Biochemist: The target is pseudoazurin, a bacterial copper protein that carries electrons.

Its sequence: MKLSRQILFATSITLAAIIVPRFATAAEHIVEMRNKDDAGNTMVFQPGFVKVEAGDTVKFVPTDKSHNAESVREVWPEGVAPVKGGFSKEVVFNAEKEGLYVLKCAPHYGMGMVVLVQVGKPVNLDQIKEYKATGLAKKRLDGEIAKVVQ

The starting 73-residue minibinder: SKEAELAEFLQRFHRQIERFLDRIERERQESLRAMGLTEEQMPREEAEAEDREFDRFFERKQREFEEFLERLQ

Predicted structure:
Amino acid sequence: MKLSRQILFATSITLAAIIVPRFATAAEHIVEMRNKDDAGNTMVFQPGFVKVEAGDTVKFVPTDKSHNAESVREVWPEGVAPVKGGFSKEVVFNAEKEGLYVLKCAPHYGMGMVVLVQVGKPVNLDQIKEYKATGLAKKRLDGEIAKVVQ
Amino acid sequence: SKEAELAEFLQRFHRQIERFLDRIERERQESLRAMGLTEEQMPREEAEAEDREFDRFFERKQREFEEFLERLQ
């Protein structure tokens, strides 16, 4: 019994690359509000630094209770509405204007509970250089500032 | 050790914040019930008074933490 033999022809198909423009869609970035991160640091936003693009959203989620996210007015681009979230509530920040945004957990600021959001380019670096963070917030924020992308 | 003292202080400090927030929430719910109002109907003056109470408490807690750090050195 003979097996039928298929003739394989190598056909060179010149495929014109169809370039379909793919518009970037707005992304949602999650920042957890936690009593402790995976490294054992207490009272944290996780991540403590996030870089996003204009048009994205940042959602602060209360993984643990008794936290909020609210604007630090000293580091907030001019003309952008502030954020003041309720305690143990989700807080949504719409990242429409480029710059650096600092938020805090009001009850835990003294323990260093701060987050830095970079939207596009850091156009307001002077604000963050002039901001007088204190205590553990200063230490935490300095580490977050080191991650800013010029 | 200083590390153990810091850990105990932070744990107690956080519990005090939680108890304060729980108390304010209870008082808020009692007040709304007494007025026959929902959360959305909370009077502006009451909300502003609550915010001032938060501010006073958190400022006091921050000072206490700073004083503790000074003593720990």

Where do they meet?

Structural biologist: Two binder helices cover a site that includes the target's loop residues Met43, Phe87 and Pro107 and its helical residues Gly110, Met111 and Leu136. All structures and binding effects here are computed, with nothing measured.

Biochemist: What does the mutant Q62D+E66L do?

Structural biologist: Predicted affinity rises, making it the running best. On the binder's second helix, Gln62 lies against target Tyr109, whereas Asp62 hydrogen-bonds to the target's Gly110 backbone. Binder Glu66 grazes target Thr134, and its leucine replacement grazes Gly135. Binder Phe65 also gains contact with target Met111. The swaps come together, so neither gets sole credit.

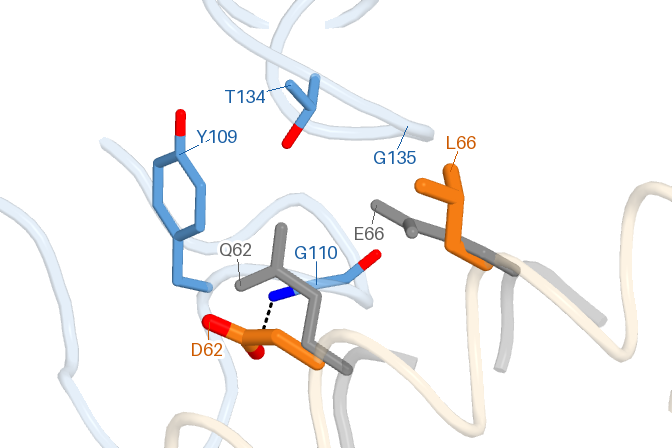
Q62D+E66L, with old side chains gray, new ones orange, and target Tyr109, Gly110, Thr134 and Gly135 blue. These views use one predicted model apiece and draw its polar contacts as dashes; the text counts only contacts that most of the models share.

Biochemist: And I17L+L21T, on the first helix?

Structural biologist: Predicted affinity falls sharply. In the running best, Ile17 rests on target Pro107 and His108, and Leu21 on target Ser66 and Phe87. The mutant cannot be placed reliably. Altered shape or lost hydrophobic surface could be responsible.

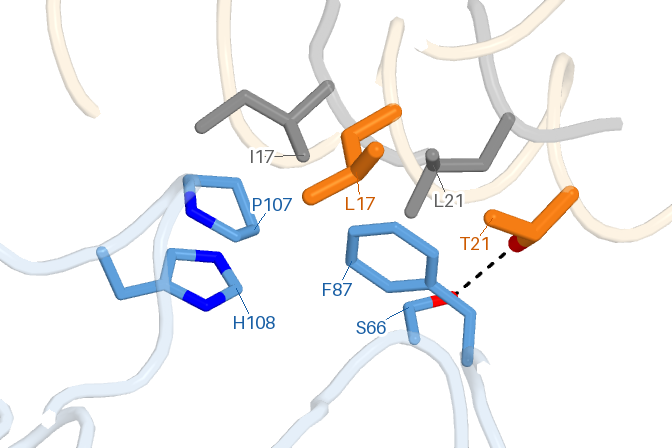
I17L+L21T with target Ser66, Phe87, Pro107 and His108.

Biochemist: How about F65I?

Structural biologist: A large rise in predicted affinity makes this the running best. Binder Ile65 keeps the phenylalanine's contacts with target Gly110 and Met111 but gives up Leu136, while binder Leu66 settles against target Thr134. The smaller hydrophobic side chain may let the helix seat better.

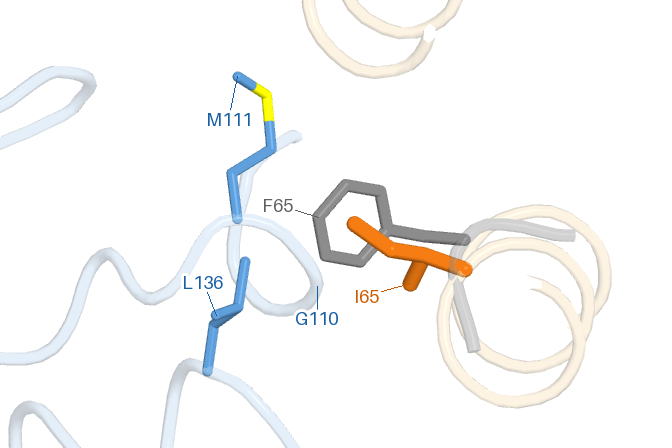
F65I with target Gly110, Met111 and Leu136.

Biochemist: What happens with F54V?

Structural biologist: Predicted affinity holds steady, so the binder keeps Phe54. Either side chain reaches target Phe87 from the second helix, suggesting that an aromatic ring is unnecessary here.

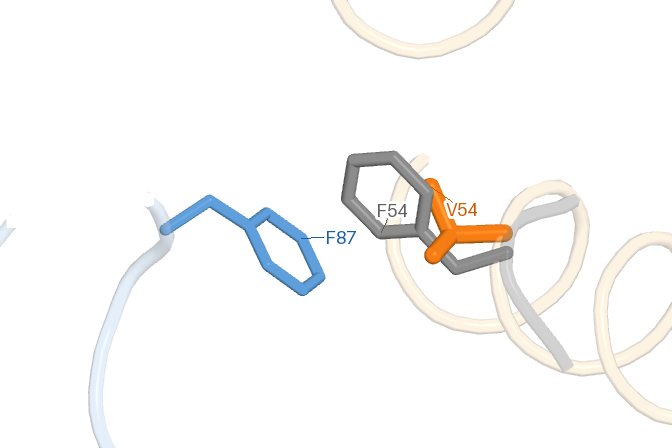
F54V beside target Phe87.

Biochemist: And F13V?

Structural biologist: Predicted affinity rises, and the swap joins the running best. Valine meets target Met111 from the first helix, as phenylalanine does, while binder Leu21 loses a contact with target Pro107. Less bulk may suit this spot, but the contacts don't explain the gain.

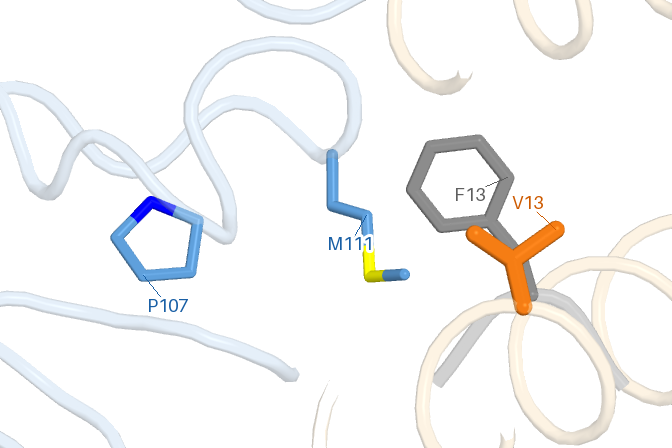
F13V with target Pro107 and Met111.

Biochemist: What does F58L do?

Structural biologist: Here predicted affinity falls. Phe58, on the binder's second helix, spans target Phe87, Ala106 and Pro107. Leucine retains Ala106 and Pro107 but misses Phe87, so the broad ring probably serves to bridge the two target loops.

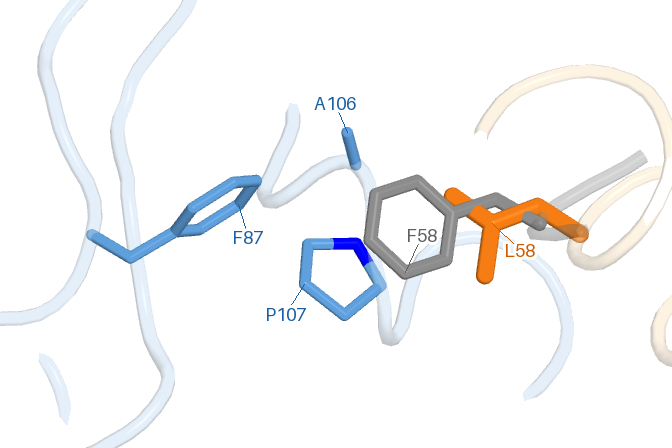
F58L with target Phe87, Ala106 and Pro107.

Biochemist: How does H14Q fare?

Structural biologist: It leaves predicted affinity about the same and isn't kept. Like binder His14, glutamine lies against target Met43 and hydrogen-bonds to target His108, so its amide plausibly fills the same role. It also rests against that histidine. Elsewhere, binder Leu69 gains target Gly135, and binder Leu10 loses target Met111.

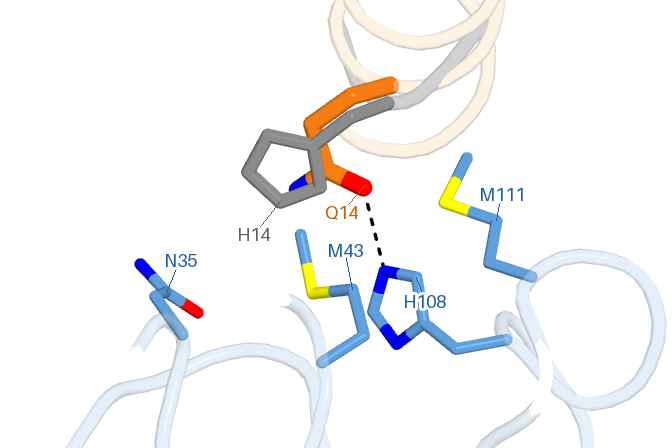
H14Q with target Asn35, Met43, His108 and Met111.

Biochemist: What about F58L+D62K?

Structural biologist: Predicted affinity falls with this pair. Binder Leu58 again misses target Phe87, and Lys62 only brushes target Tyr109 and Gly110, without aspartate's backbone hydrogen bond. Binder Ile65 and Leu66 also lose target Met111 and Thr134, respectively. Since F58L is unfavorable alone, lysine's share is unclear.

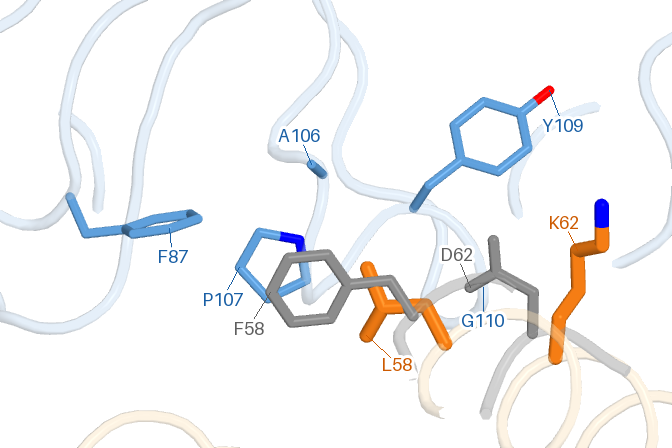
F58L+D62K with target Phe87, Ala106, Pro107, Tyr109 and Gly110.

Biochemist: And D62L?

Structural biologist: There is no real change in predicted affinity, so binder Asp62 stays. Leucine trades the hydrogen bond to target Gly110 for contact with Tyr109. That bond seems replaceable, perhaps because hydrophobic packing compensates.

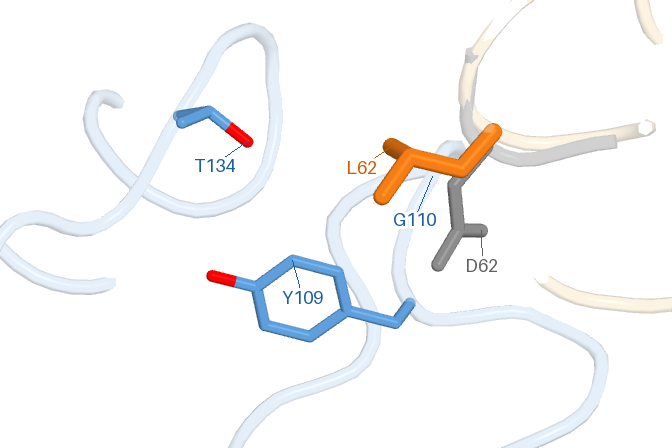
D62L with target Tyr109, Gly110 and Thr134.

Biochemist: What comes of F54S?

Structural biologist: Predicted affinity stays level with the running best. Binder Phe54 touches target Phe87, whereas the small, polar serine makes no lasting target contact. That interaction apparently contributes little.

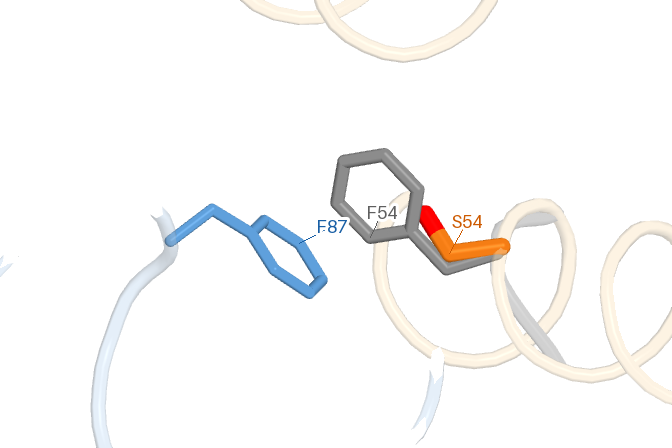
F54S beside target Phe87.

Biochemist: How about E18H+F58I?

Structural biologist: This mutant's predicted affinity falls. Binder Glu18 skims target Lys65 and Ser66, while histidine hydrogen-bonds to Ser66. Binder Ile58 keeps target Pro107 but loses Phe87 and Ala106. Elsewhere, binder Leu21 and Phe54 gain target Pro107, Phe54 also reaches target Ala106, and binder Leu66 leaves target Thr134. Given F58L, the missing ring is the likelier cause, though neither swap is isolated.

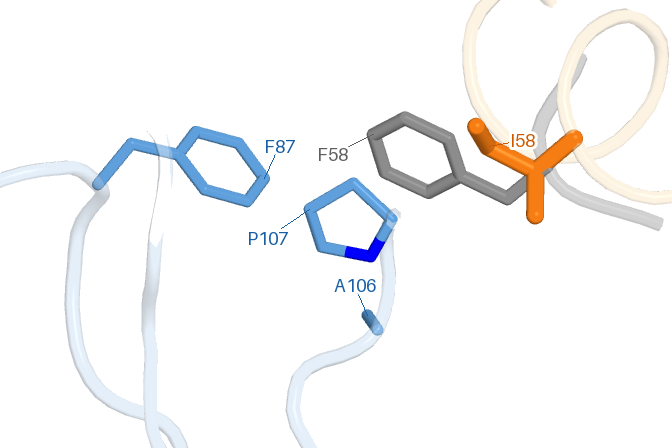
F58I with target Phe87, Ala106 and Pro107.

Biochemist: What does E18L do?

Structural biologist: Predicted affinity hardly moves, and the swap is left out. Like glutamate, leucine only skims target Lys65 and Ser66 from the first helix, probably burying little hydrophobic surface.

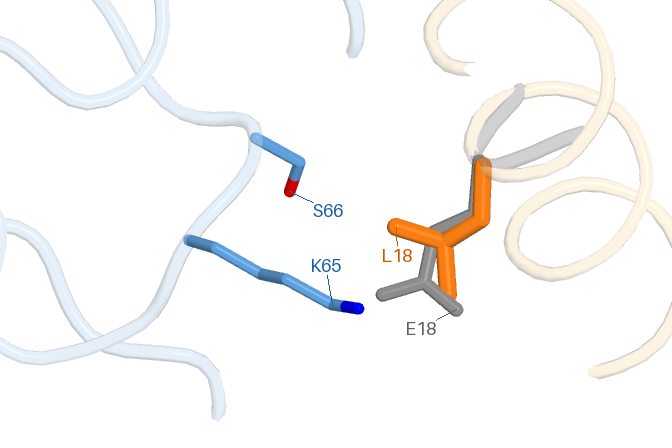
E18L with target Lys65 and Ser66.

Biochemist: And L69H?

Structural biologist: Predicted affinity is essentially unchanged, so binder Leu69 remains. Near the end of the second helix, both side chains lean on target Leu136, a contact that seems to tolerate added polarity.

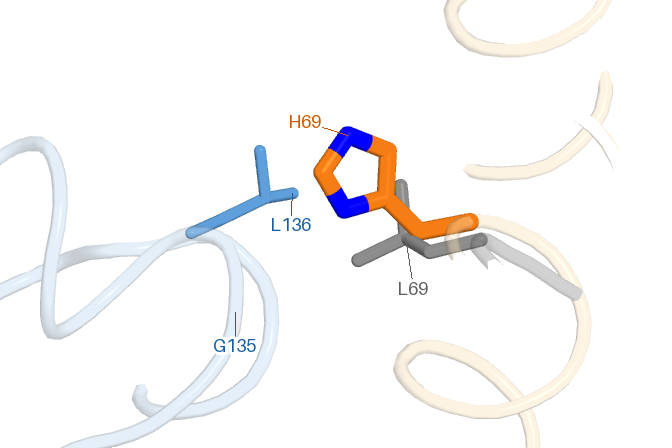
L69H with target Gly135 and Leu136.

Biochemist: How does L10M+L69V fare?

Structural biologist: It roughly matches the running best in predicted affinity, and neither swap is kept. Binder Met10 meets target Met111 and binder Val69 meets target Leu136, just as the leucines do.

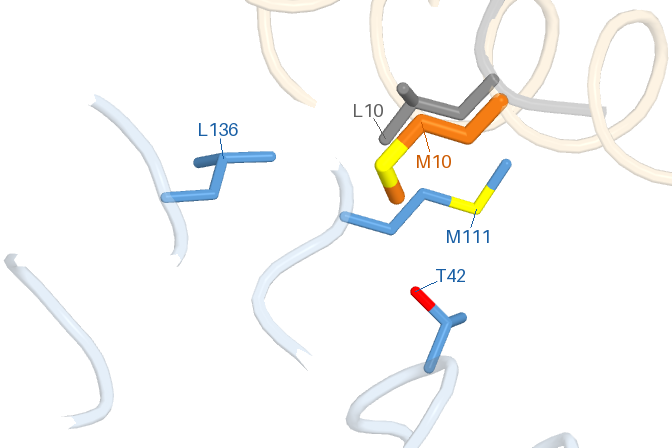
L10M with target Thr42, Met111 and Leu136.

Biochemist: What about L10I?

Structural biologist: Predicted affinity holds, and binder Leu10 stays. The similarly hydrophobic isoleucine preserves this first-helix contact with target Met111. Binder Leu66 loses target Thr134 at no evident cost.

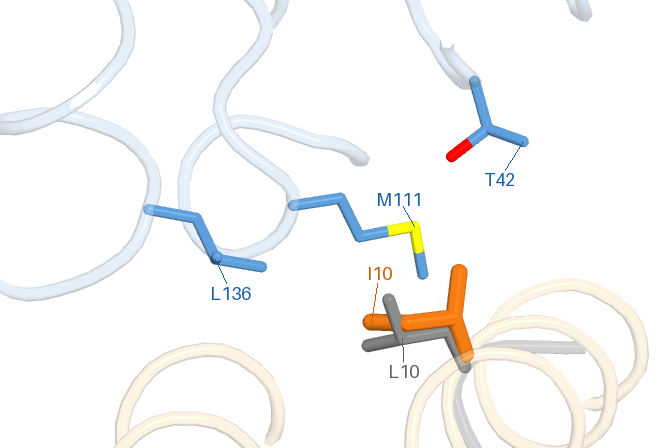
L10I with target Thr42, Met111 and Leu136.

Biochemist: What happens with I17E+E18N?

Structural biologist: Predicted affinity falls steeply. In the running best, Ile17 sits against target Pro107, and Glu18 brushes target Lys65 and Ser66. The mutant has no dependable modelled placement. A charge facing the nonpolar proline is a plausible cause, since binder position 18 tolerates leucine, but the pair leaves that unproven.

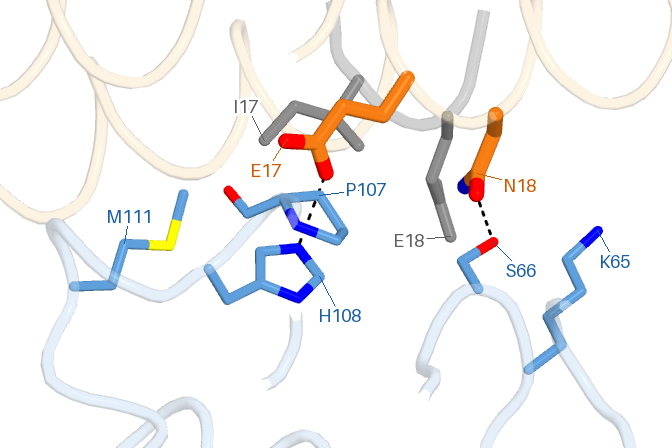
I17E+E18N with target Lys65, Ser66, Pro107, His108 and Met111.

Biochemist: And E18R?

Structural biologist: Predicted affinity is about the same, so binder Glu18 stays. Arginine makes the same glancing approach to target Lys65 and Ser66, suggesting that charge matters little here.

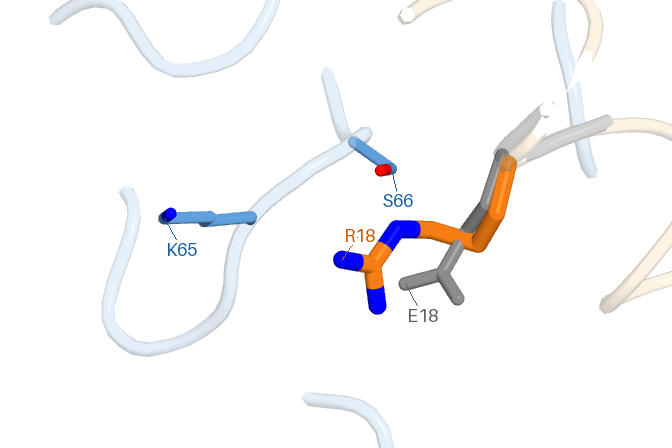
E18R with target Lys65 and Ser66.

Biochemist: Which design ranks highest overall?

Structural biologist: The one carrying F13V+Q62D+F65I+E66L. Its predicted affinity is far above the start's, and its interface is modelled with confidence.

Its sequence: SKEAELAEFLQRVHRQIERFLDRIERERQESLRAMGLTEEQMPREEAEAEDREFDRFFERKDREILEFLERLQ

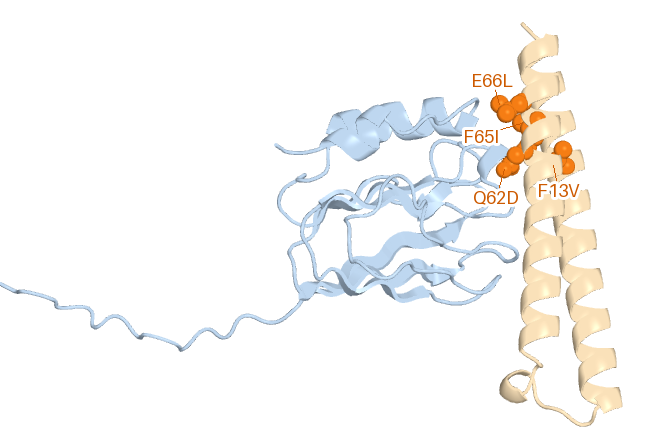
The whole final complex, with the target pale blue, the binder pale orange and side chains that differ from the start as orange spheres.

Biochemist: So what does this target want from a binder?

Structural biologist: The predictions favor a hydrophobic face with bulk in particular places. Binder position 58 does best with phenylalanine spanning target Phe87, Ala106 and Pro107. Around target Met111, the compact, branched Val13 and Ile65 outperform phenylalanines. Binder Ile17 and Leu21 look worth preserving, though the evidence comes from paired swaps.

Binder position 14 accepts histidine or glutamine, each hydrogen-bonding to target His108, and position 62 accepts aspartate or leucine. Binder Asp51 forms a salt bridge with target Lys84, but its value is untested, and Leu66 is never assessed alone. Binder positions 10, 18, 54 and 69 tolerate their single swaps without gain.

The predictions argue against aliphatic replacements for binder Phe58, bulky rings at 13 and 65 and, more tentatively, polar or charged side chains at 17 and 21.